Nanobody variants against a bacterial DUF4325 domain-containing protein

Target, the DUF4325 domain-containing protein: MSKIDISKDFSEYPAGRYRVDGEYSGEVFREDLLVPNLLKSDVVEIVFDGSMGYGSSFLEEAFGGLVRLGKFTKEILHQKLSLKYKEDPYLIEEVWHYIDSAKVQA

Starting nanobody: QVQLQESGGGLVQPGGSLRLSCAASGFAFSRHWMYWVRQAPEKGLEWVSTITHDGRNTYYKDSVKGRFTVSRDNAKNTLYLQMNSLKPEDAAQYYCAKEEGLLGIEYITLESRGQGTQVTVSS

The two are predicted to dock like this:
Amino acid sequence: MSKIDISKDFSEYPAGRYRVDGEYSGEVFREDLLVPNLLKSDVVEIVFDGSMGYGSSFLEEAFGGLVRLGKFTKEILHQKLSLKYKEDPYLIEEVWHYIDSAKVQA
Amino acid sequence: QVQLQESGGGLVQPGGSLRLSCAASGFAFSRHWMYWVRQAPEKGLEWVSTITHDGRNTYYKDSVKGRFTVSRDNAKNTLYLQMNSLKPEDAAQYYCAKEEGLLGIEYITLESRGQGTQVTVSS
Repeated sequence: MSKIDISKDFSEYPAGRYRVDGEYSGEVFREDLLVPNLLKSDVVEIVFDGSMGYGSSFLEEAFGGLVRLGKFTKEILHQKLSLKYKEDPYLIEEVWHYIDSAKVQA
Repeated sequence: QVQLQESGGGLVQPGGSLRLSCAASGFAFSRHWMYWVRQAPEKGLEWVSTITHDGRNTYYKDSVKGRFTVSRDNAKNTLYLQMNSLKPEDAAQYYCAKEEGLLGIEYITLESRGQGTQVTVSS
């Protein structure tokens, strides 16, 4: 089991979709933190509390992008991800929506 | 009949370098993501690095990031791990492994990896 605390391990101000948009974008989070932790551990806990908010582009790229890689299915991600956000548990539903609706890119 | 053969291990002093190779045959190497994993005595299998089928994306365990570089040559069906600034904690049997449809250390089996090559870092 591994844990990612976004505010402490990444940024209090995550924003943007792609690496070209900034260091704290969804693509950067996915590639530099999320994928490595999913590869090394059977369960990854992610704590959203402590950051100043999350845009939809950040969330969709980070989490929907996992499914688009073609190697993490939504079924496996429901087993491997533990998502925590005490201040806004409805955002967790939005994240699962991005995972559940994403399609593998050919 | 997947065949993976690691080589390039050996004894080095702390701060030294080694380059591991993994010769692959029996499958379409260029269509598969590949792993480097390692195992120290009395420890479980540990993920080290992963590279995508086309070599465009690489992923590393935090403790090796900046020191290790994974690469592949799809024309030669060969996977590489350049290991620099080696530390005693890097000593282990190193294996390359083929992804088996899903990603993660929990899906690596004896059939999906080679026999390994030993890396020893002496003080």

The site was a largely helical surface running from target Glu31 to Asp42 and from Leu69 to Lys80. Target Leu39 lay among nanobody Trp47, Thr50, Tyr59 and Leu103, while CDR3 made salt bridges to target Lys71 and Lys80. Numbering is sequential along each chain and follows no antibody scheme. All structures and outcomes here were predicted by a model, and none was measured.

The first variant was p.Tyr59Trp/p.Glu99Gln. In CDR2, Tyr59 had hydrogen-bonded to target Glu31 and rested against Val35 and Leu39, while Glu99 in CDR3 paired with target Lys71. The variant ranked far worse than the start, which remained the working design. The model could not place it reliably. Losing the phenol, the negative charge or both could have been responsible.

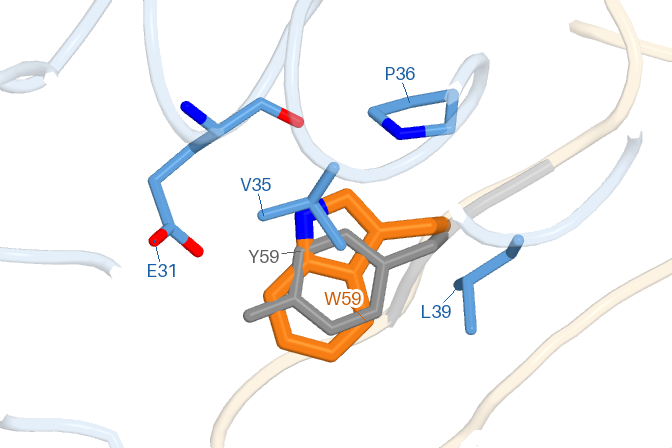
The p.Tyr59Trp mutation laid onto the earlier pose, with the old side chain gray, the new one orange, and target Glu31, Val35, Pro36 and Leu39 blue. Dashes in these pictures mark polar contacts in a single prediction; the description keeps to bonds found in a majority of the models.

Next, p.Asn57Thr changed a CDR2 residue that only grazed target Glu31. It scored far below the working design and gave no dependable complex. So faint a contact did not explain the drop.

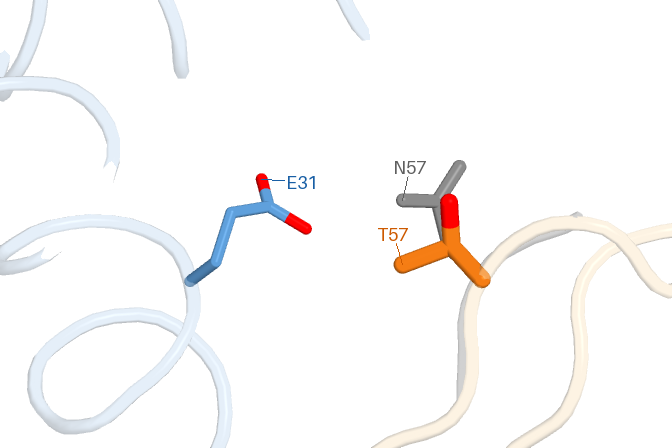
The p.Asn57Thr mutation overlaid on the earlier pose, near target Glu31.

In CDR3, p.Tyr107Phe removed the hydroxyl from a ring that brushed target Ile76. This variant ranked better and became the working design. Phe107 had no persistent target contact, but nanobody Ile105 now packed against target Lys40, so the benefit may have come indirectly, through how the loop settled.

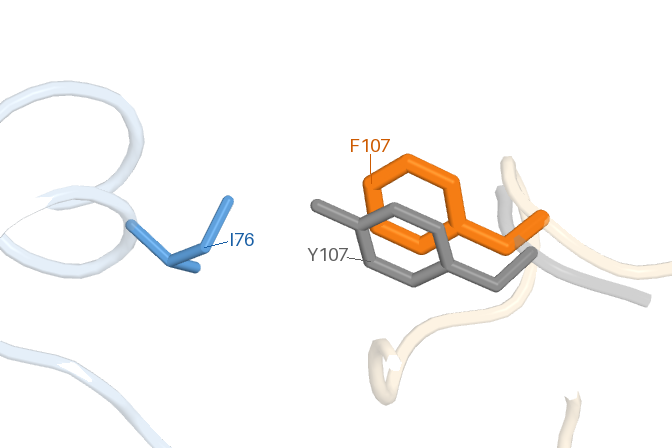
The p.Tyr107Phe mutation beside target Ile76.

The mutation p.Tyr59Met replaced the tyrosine that bonded to target Glu31 and now lay against Pro36 as well as Val35 and Leu39. The variant was expected to be a much weaker binder, and its position was uncertain. Methionine is hydrophobic but offers neither a flat ring nor a hydroxyl, and this patch probably needed one or both.

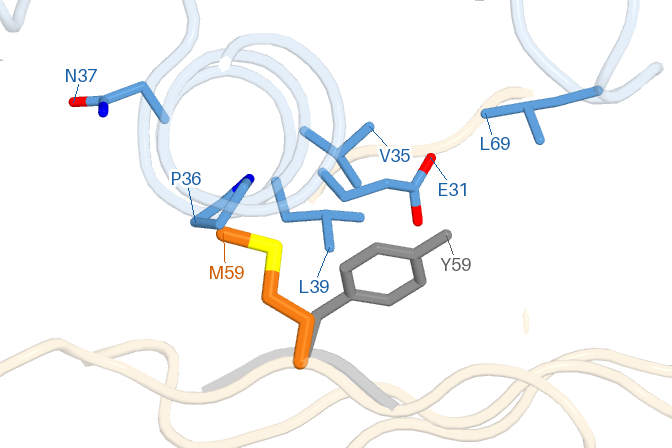
The p.Tyr59Met mutation on the earlier pose, with target Glu31, Val35, Pro36, Asn37, Leu39 and Leu69.

With p.Ile105Val, a CDR3 side chain lost one carbon. Ile105 had leaned on target Lys40 and shared a backbone hydrogen bond with Leu39. The variant ranked far worse, with no convincing binding mode. Valine can make the same backbone bond, which pointed to side-chain packing or loop shape as the cause.

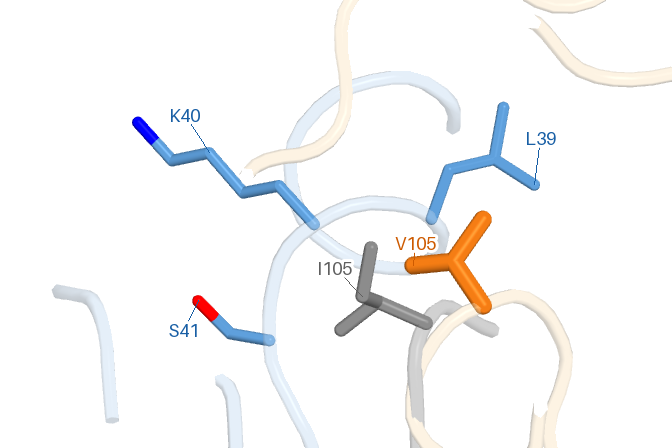
The p.Ile105Val mutation on the earlier pose, with target Leu39, Lys40 and Ser41.

Nearby, p.Leu102Phe put an aromatic ring where leucine had packed against target Ile76. By the model, this variant was far less likely to bind, and no reliable complex emerged. The larger, stiffer side chain may not have fitted between the loop and the target helix.

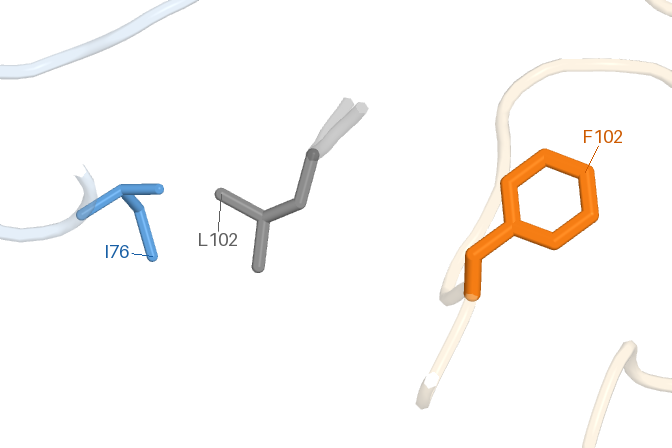
The p.Leu102Phe mutation on the earlier pose, facing target Ile76.

The pair p.Tyr35Phe/p.Tyr59Val altered two nanobody tyrosines. Tyr35 in CDR1 had lightly touched target Leu39, and Tyr59 had spanned target Glu31, Val35, Pro36 and Leu39. The variant scored far below the working design and could not be placed with confidence. A short valine seemed unlikely to cover that patch, although the two mutations were not tested apart.

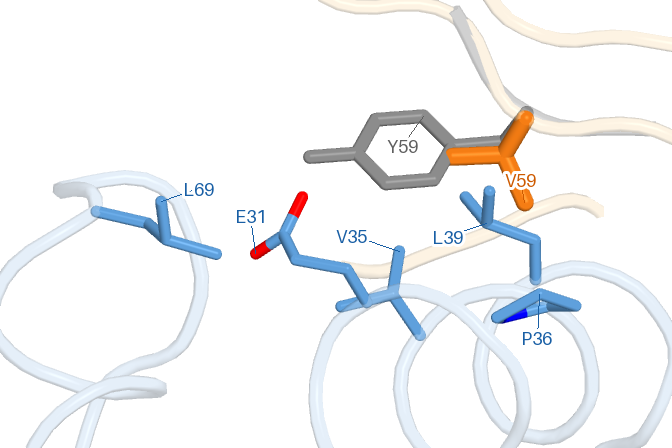
The p.Tyr59Val mutation on the earlier pose, with target Glu31, Val35, Pro36, Leu39 and Leu69.

A single mutation, p.Tyr35Leu, then swapped the CDR1 ring at the edge of target Leu39 for a branched aliphatic group. It was expected to hurt badly, and it left no trustworthy pose. Tyr35 may have mattered more for supporting neighbouring nanobody residues than for its slight target contact.

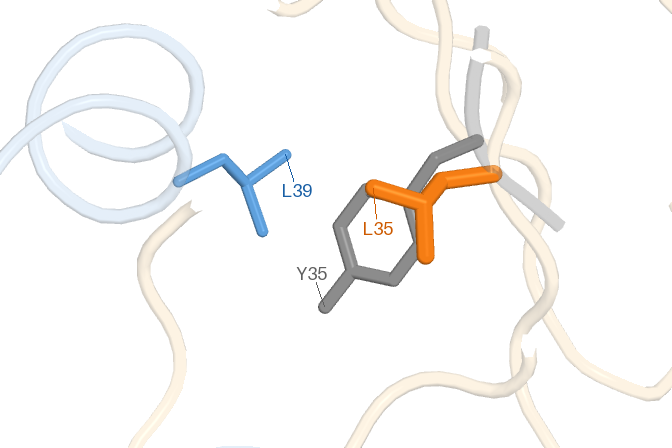
The p.Tyr35Leu mutation beside target Leu39.

In p.Gly104Phe, a ring was added to a CDR3 glycine that skimmed target Leu38, Leu39 and Lys80. The variant ranked far worse, and the model found no clear arrangement for it. Glycine plausibly allowed the close approach or backbone turn needed for the hydrogen bond from neighbouring Ile105.

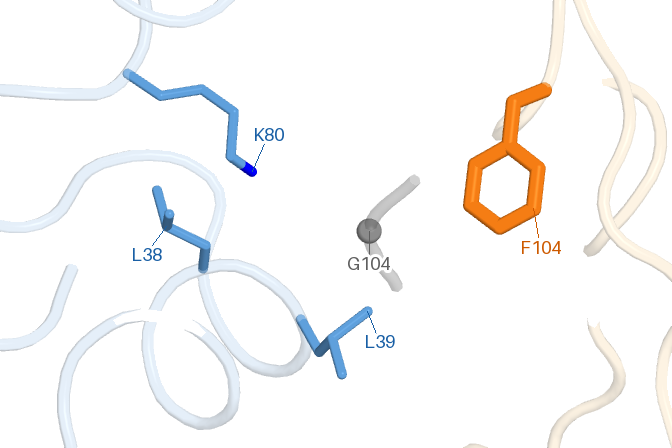
The p.Gly104Phe mutation on the earlier pose, with target Leu38, Leu39 and Lys80.

Back in CDR2, p.Thr50Trp enlarged a small residue that sat against target Leu39. A much weaker binder was predicted, without a well-defined complex. Several side chains already surrounded that leucine, and there was probably no room for an indole.

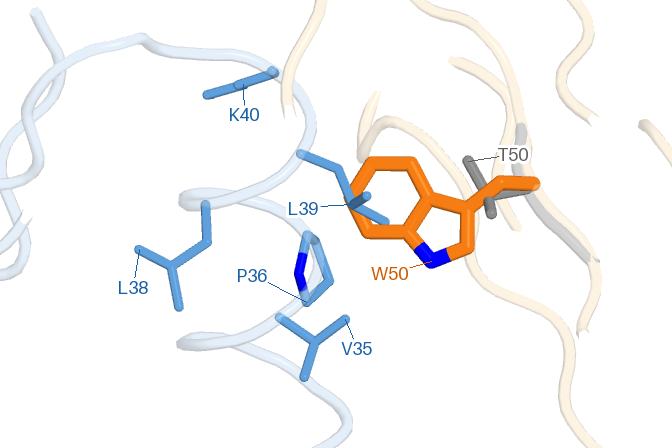
The p.Thr50Trp mutation on the earlier pose, with target Val35, Pro36, Leu38, Leu39 and Lys40.

The variant p.Leu102Val/p.Leu110Glu changed two CDR3 leucines, the first resting on target Ile76 and the second making no lasting target contact. It scored above the working design, and both mutations were carried forward. Val102 still reached Ile76, Glu110 stayed unengaged, and nanobody Tyr35 now packed against target Leu39. The smaller valine may have improved the seating, or glutamate may have suited a position away from the interface; neither could be credited alone.

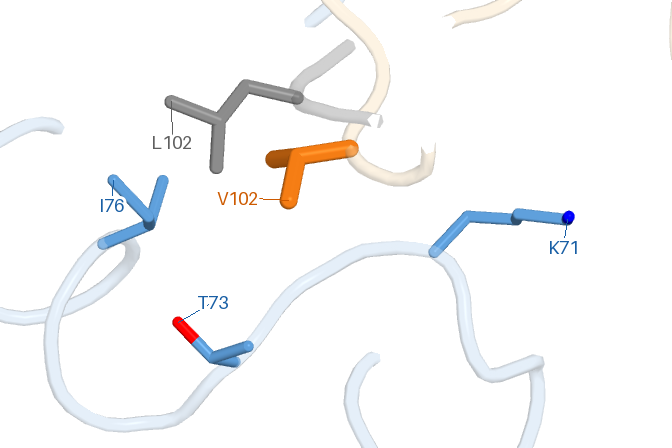
The p.Leu102Val mutation with target Lys71, Thr73 and Ile76.

Then p.Gly101Tyr replaced a CDR3 glycine in glancing contact with target Gly70 and Lys71. The model judged this variant far less likely to bind. The nanobody shifted on the target, and Tyr101 found no steady partner, suggesting that the original fit could not accommodate the ring.

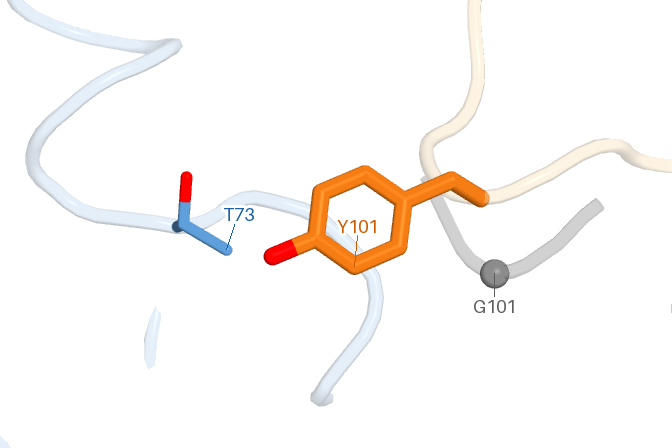
The p.Gly101Tyr mutation near target Thr73.

Further along CDR3, p.Glu106His replaced the glutamate that formed a salt bridge with target Lys80 and lay against Asp42. It ranked far worse and yielded no credible pose. Histidine is mostly uncharged at neutral pH, so loss of the ion pair was the likely cause.

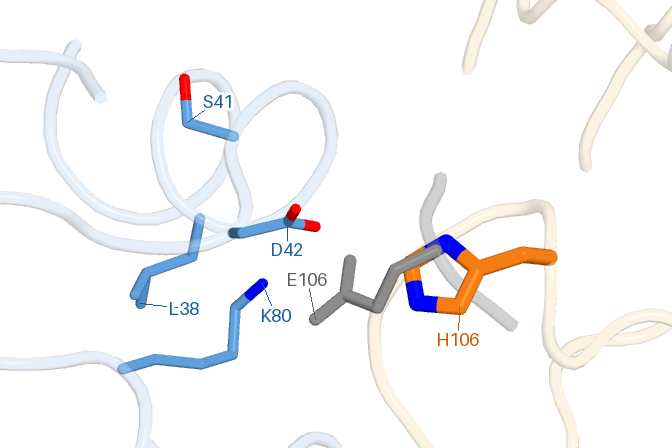
The p.Glu106His mutation with target Leu38, Ser41, Asp42 and Lys80.

The mutation p.Tyr59Lys placed a positive charge where tyrosine had bonded to target Glu31 and covered Val35, Pro36 and Leu39. This variant scored far below the working design, with its placement unresolved. Lysine could in principle pair with Glu31, but a flexible charged chain was apparently no substitute for the phenol on this mostly nonpolar patch.

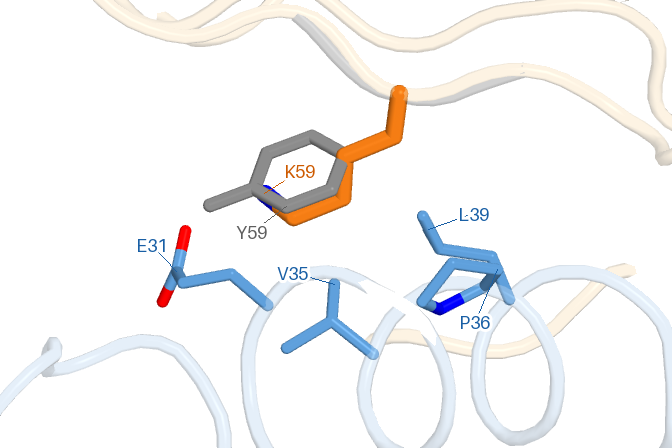
The p.Tyr59Lys mutation on the earlier pose, with target Glu31, Val35, Pro36 and Leu39.

In CDR1, p.Arg31Ser removed a nanobody arginine that had no regular contact with the target. It was expected to help and joined the working design. Ser31 made no steady contact either, so the interface offered no explanation.

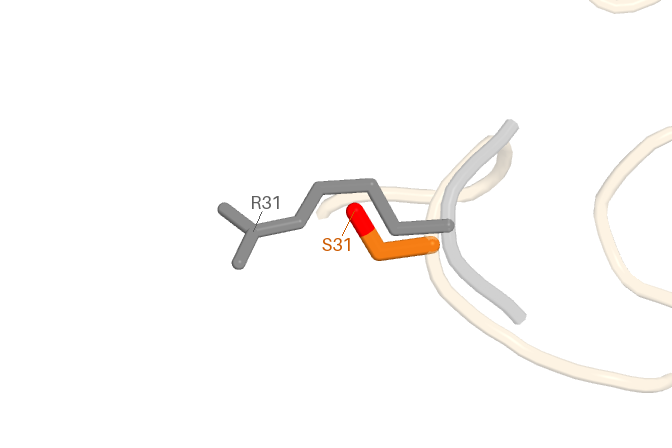
The p.Arg31Ser mutation, with no target residue close enough to draw.

On this background p.Asn57Thr was tried again, with Asn57 now lacking any consistent target contact. The variant ranked better and was kept. Thr57 just brushed target Glu31, too little to explain the gain. Since the same mutation had ranked far worse in the starting nanobody, its effect seemed to depend on the surrounding sequence, or on variability in the predictions.

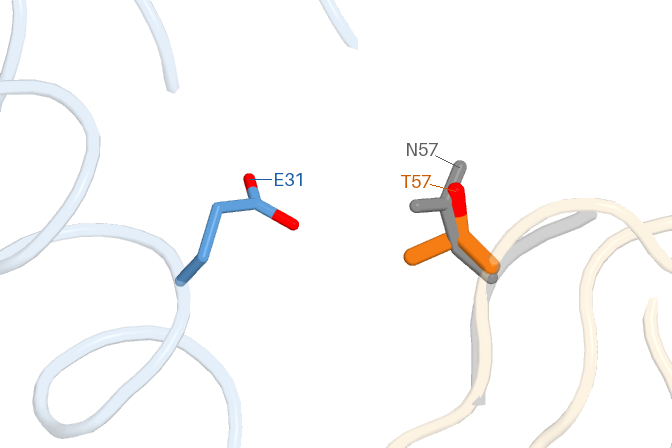
The p.Asn57Thr mutation beside target Glu31.

The best design overall therefore carried p.Arg31Ser/p.Asn57Thr/p.Leu102Val/p.Tyr107Phe/p.Leu110Glu. It ranked far better than the start, and its interface was predicted with confidence.

Final nanobody: QVQLQESGGGLVQPGGSLRLSCAASGFAFSSHWMYWVRQAPEKGLEWVSTITHDGRTTYYKDSVKGRFTVSRDNAKNTLYLQMNSLKPEDAAQYYCAKEEGVLGIEFITEESRGQGTQVTVSS

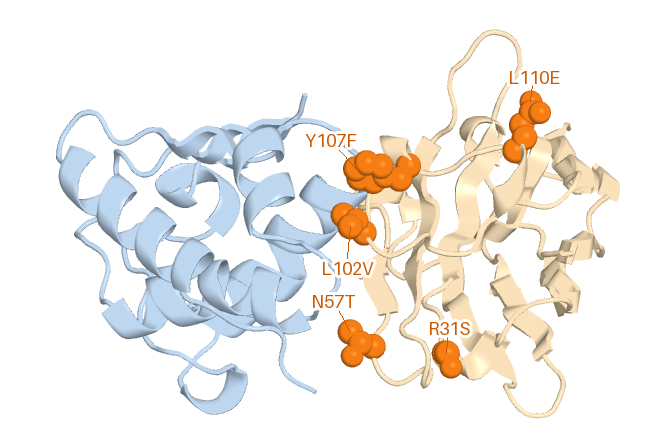
The whole final complex, with the target pale blue, the nanobody pale orange and the side chains that differ from the start as orange spheres.

Taken together, the predictions favored a binder that enclosed target Leu39 with Tyr35, Trp47, Thr50, Tyr59 and Leu103, and bonded to its backbone through Ile105. They preferred tyrosine at position 59, with its ring on the helix and a hydrogen bond to target Glu31, along with tyrosine at 35, a small residue at 50 and isoleucine at 105. Around this core, acidic side chains at 99 and 106 met target Lys71 and Lys80, although only 106 was tested alone. Target Lys71 was also held by nanobody Trp33 and the backbone of Leu103, and a compact aliphatic residue at 102 covered target Ile76.

The predictions disfavored large aromatics at nanobody positions 50 and 102 or in place of Gly101 and Gly104, as well as every variant that replaced Tyr59. The mutations they favored lay mostly at or beyond the rim of the interface and left its closely fitted centre intact.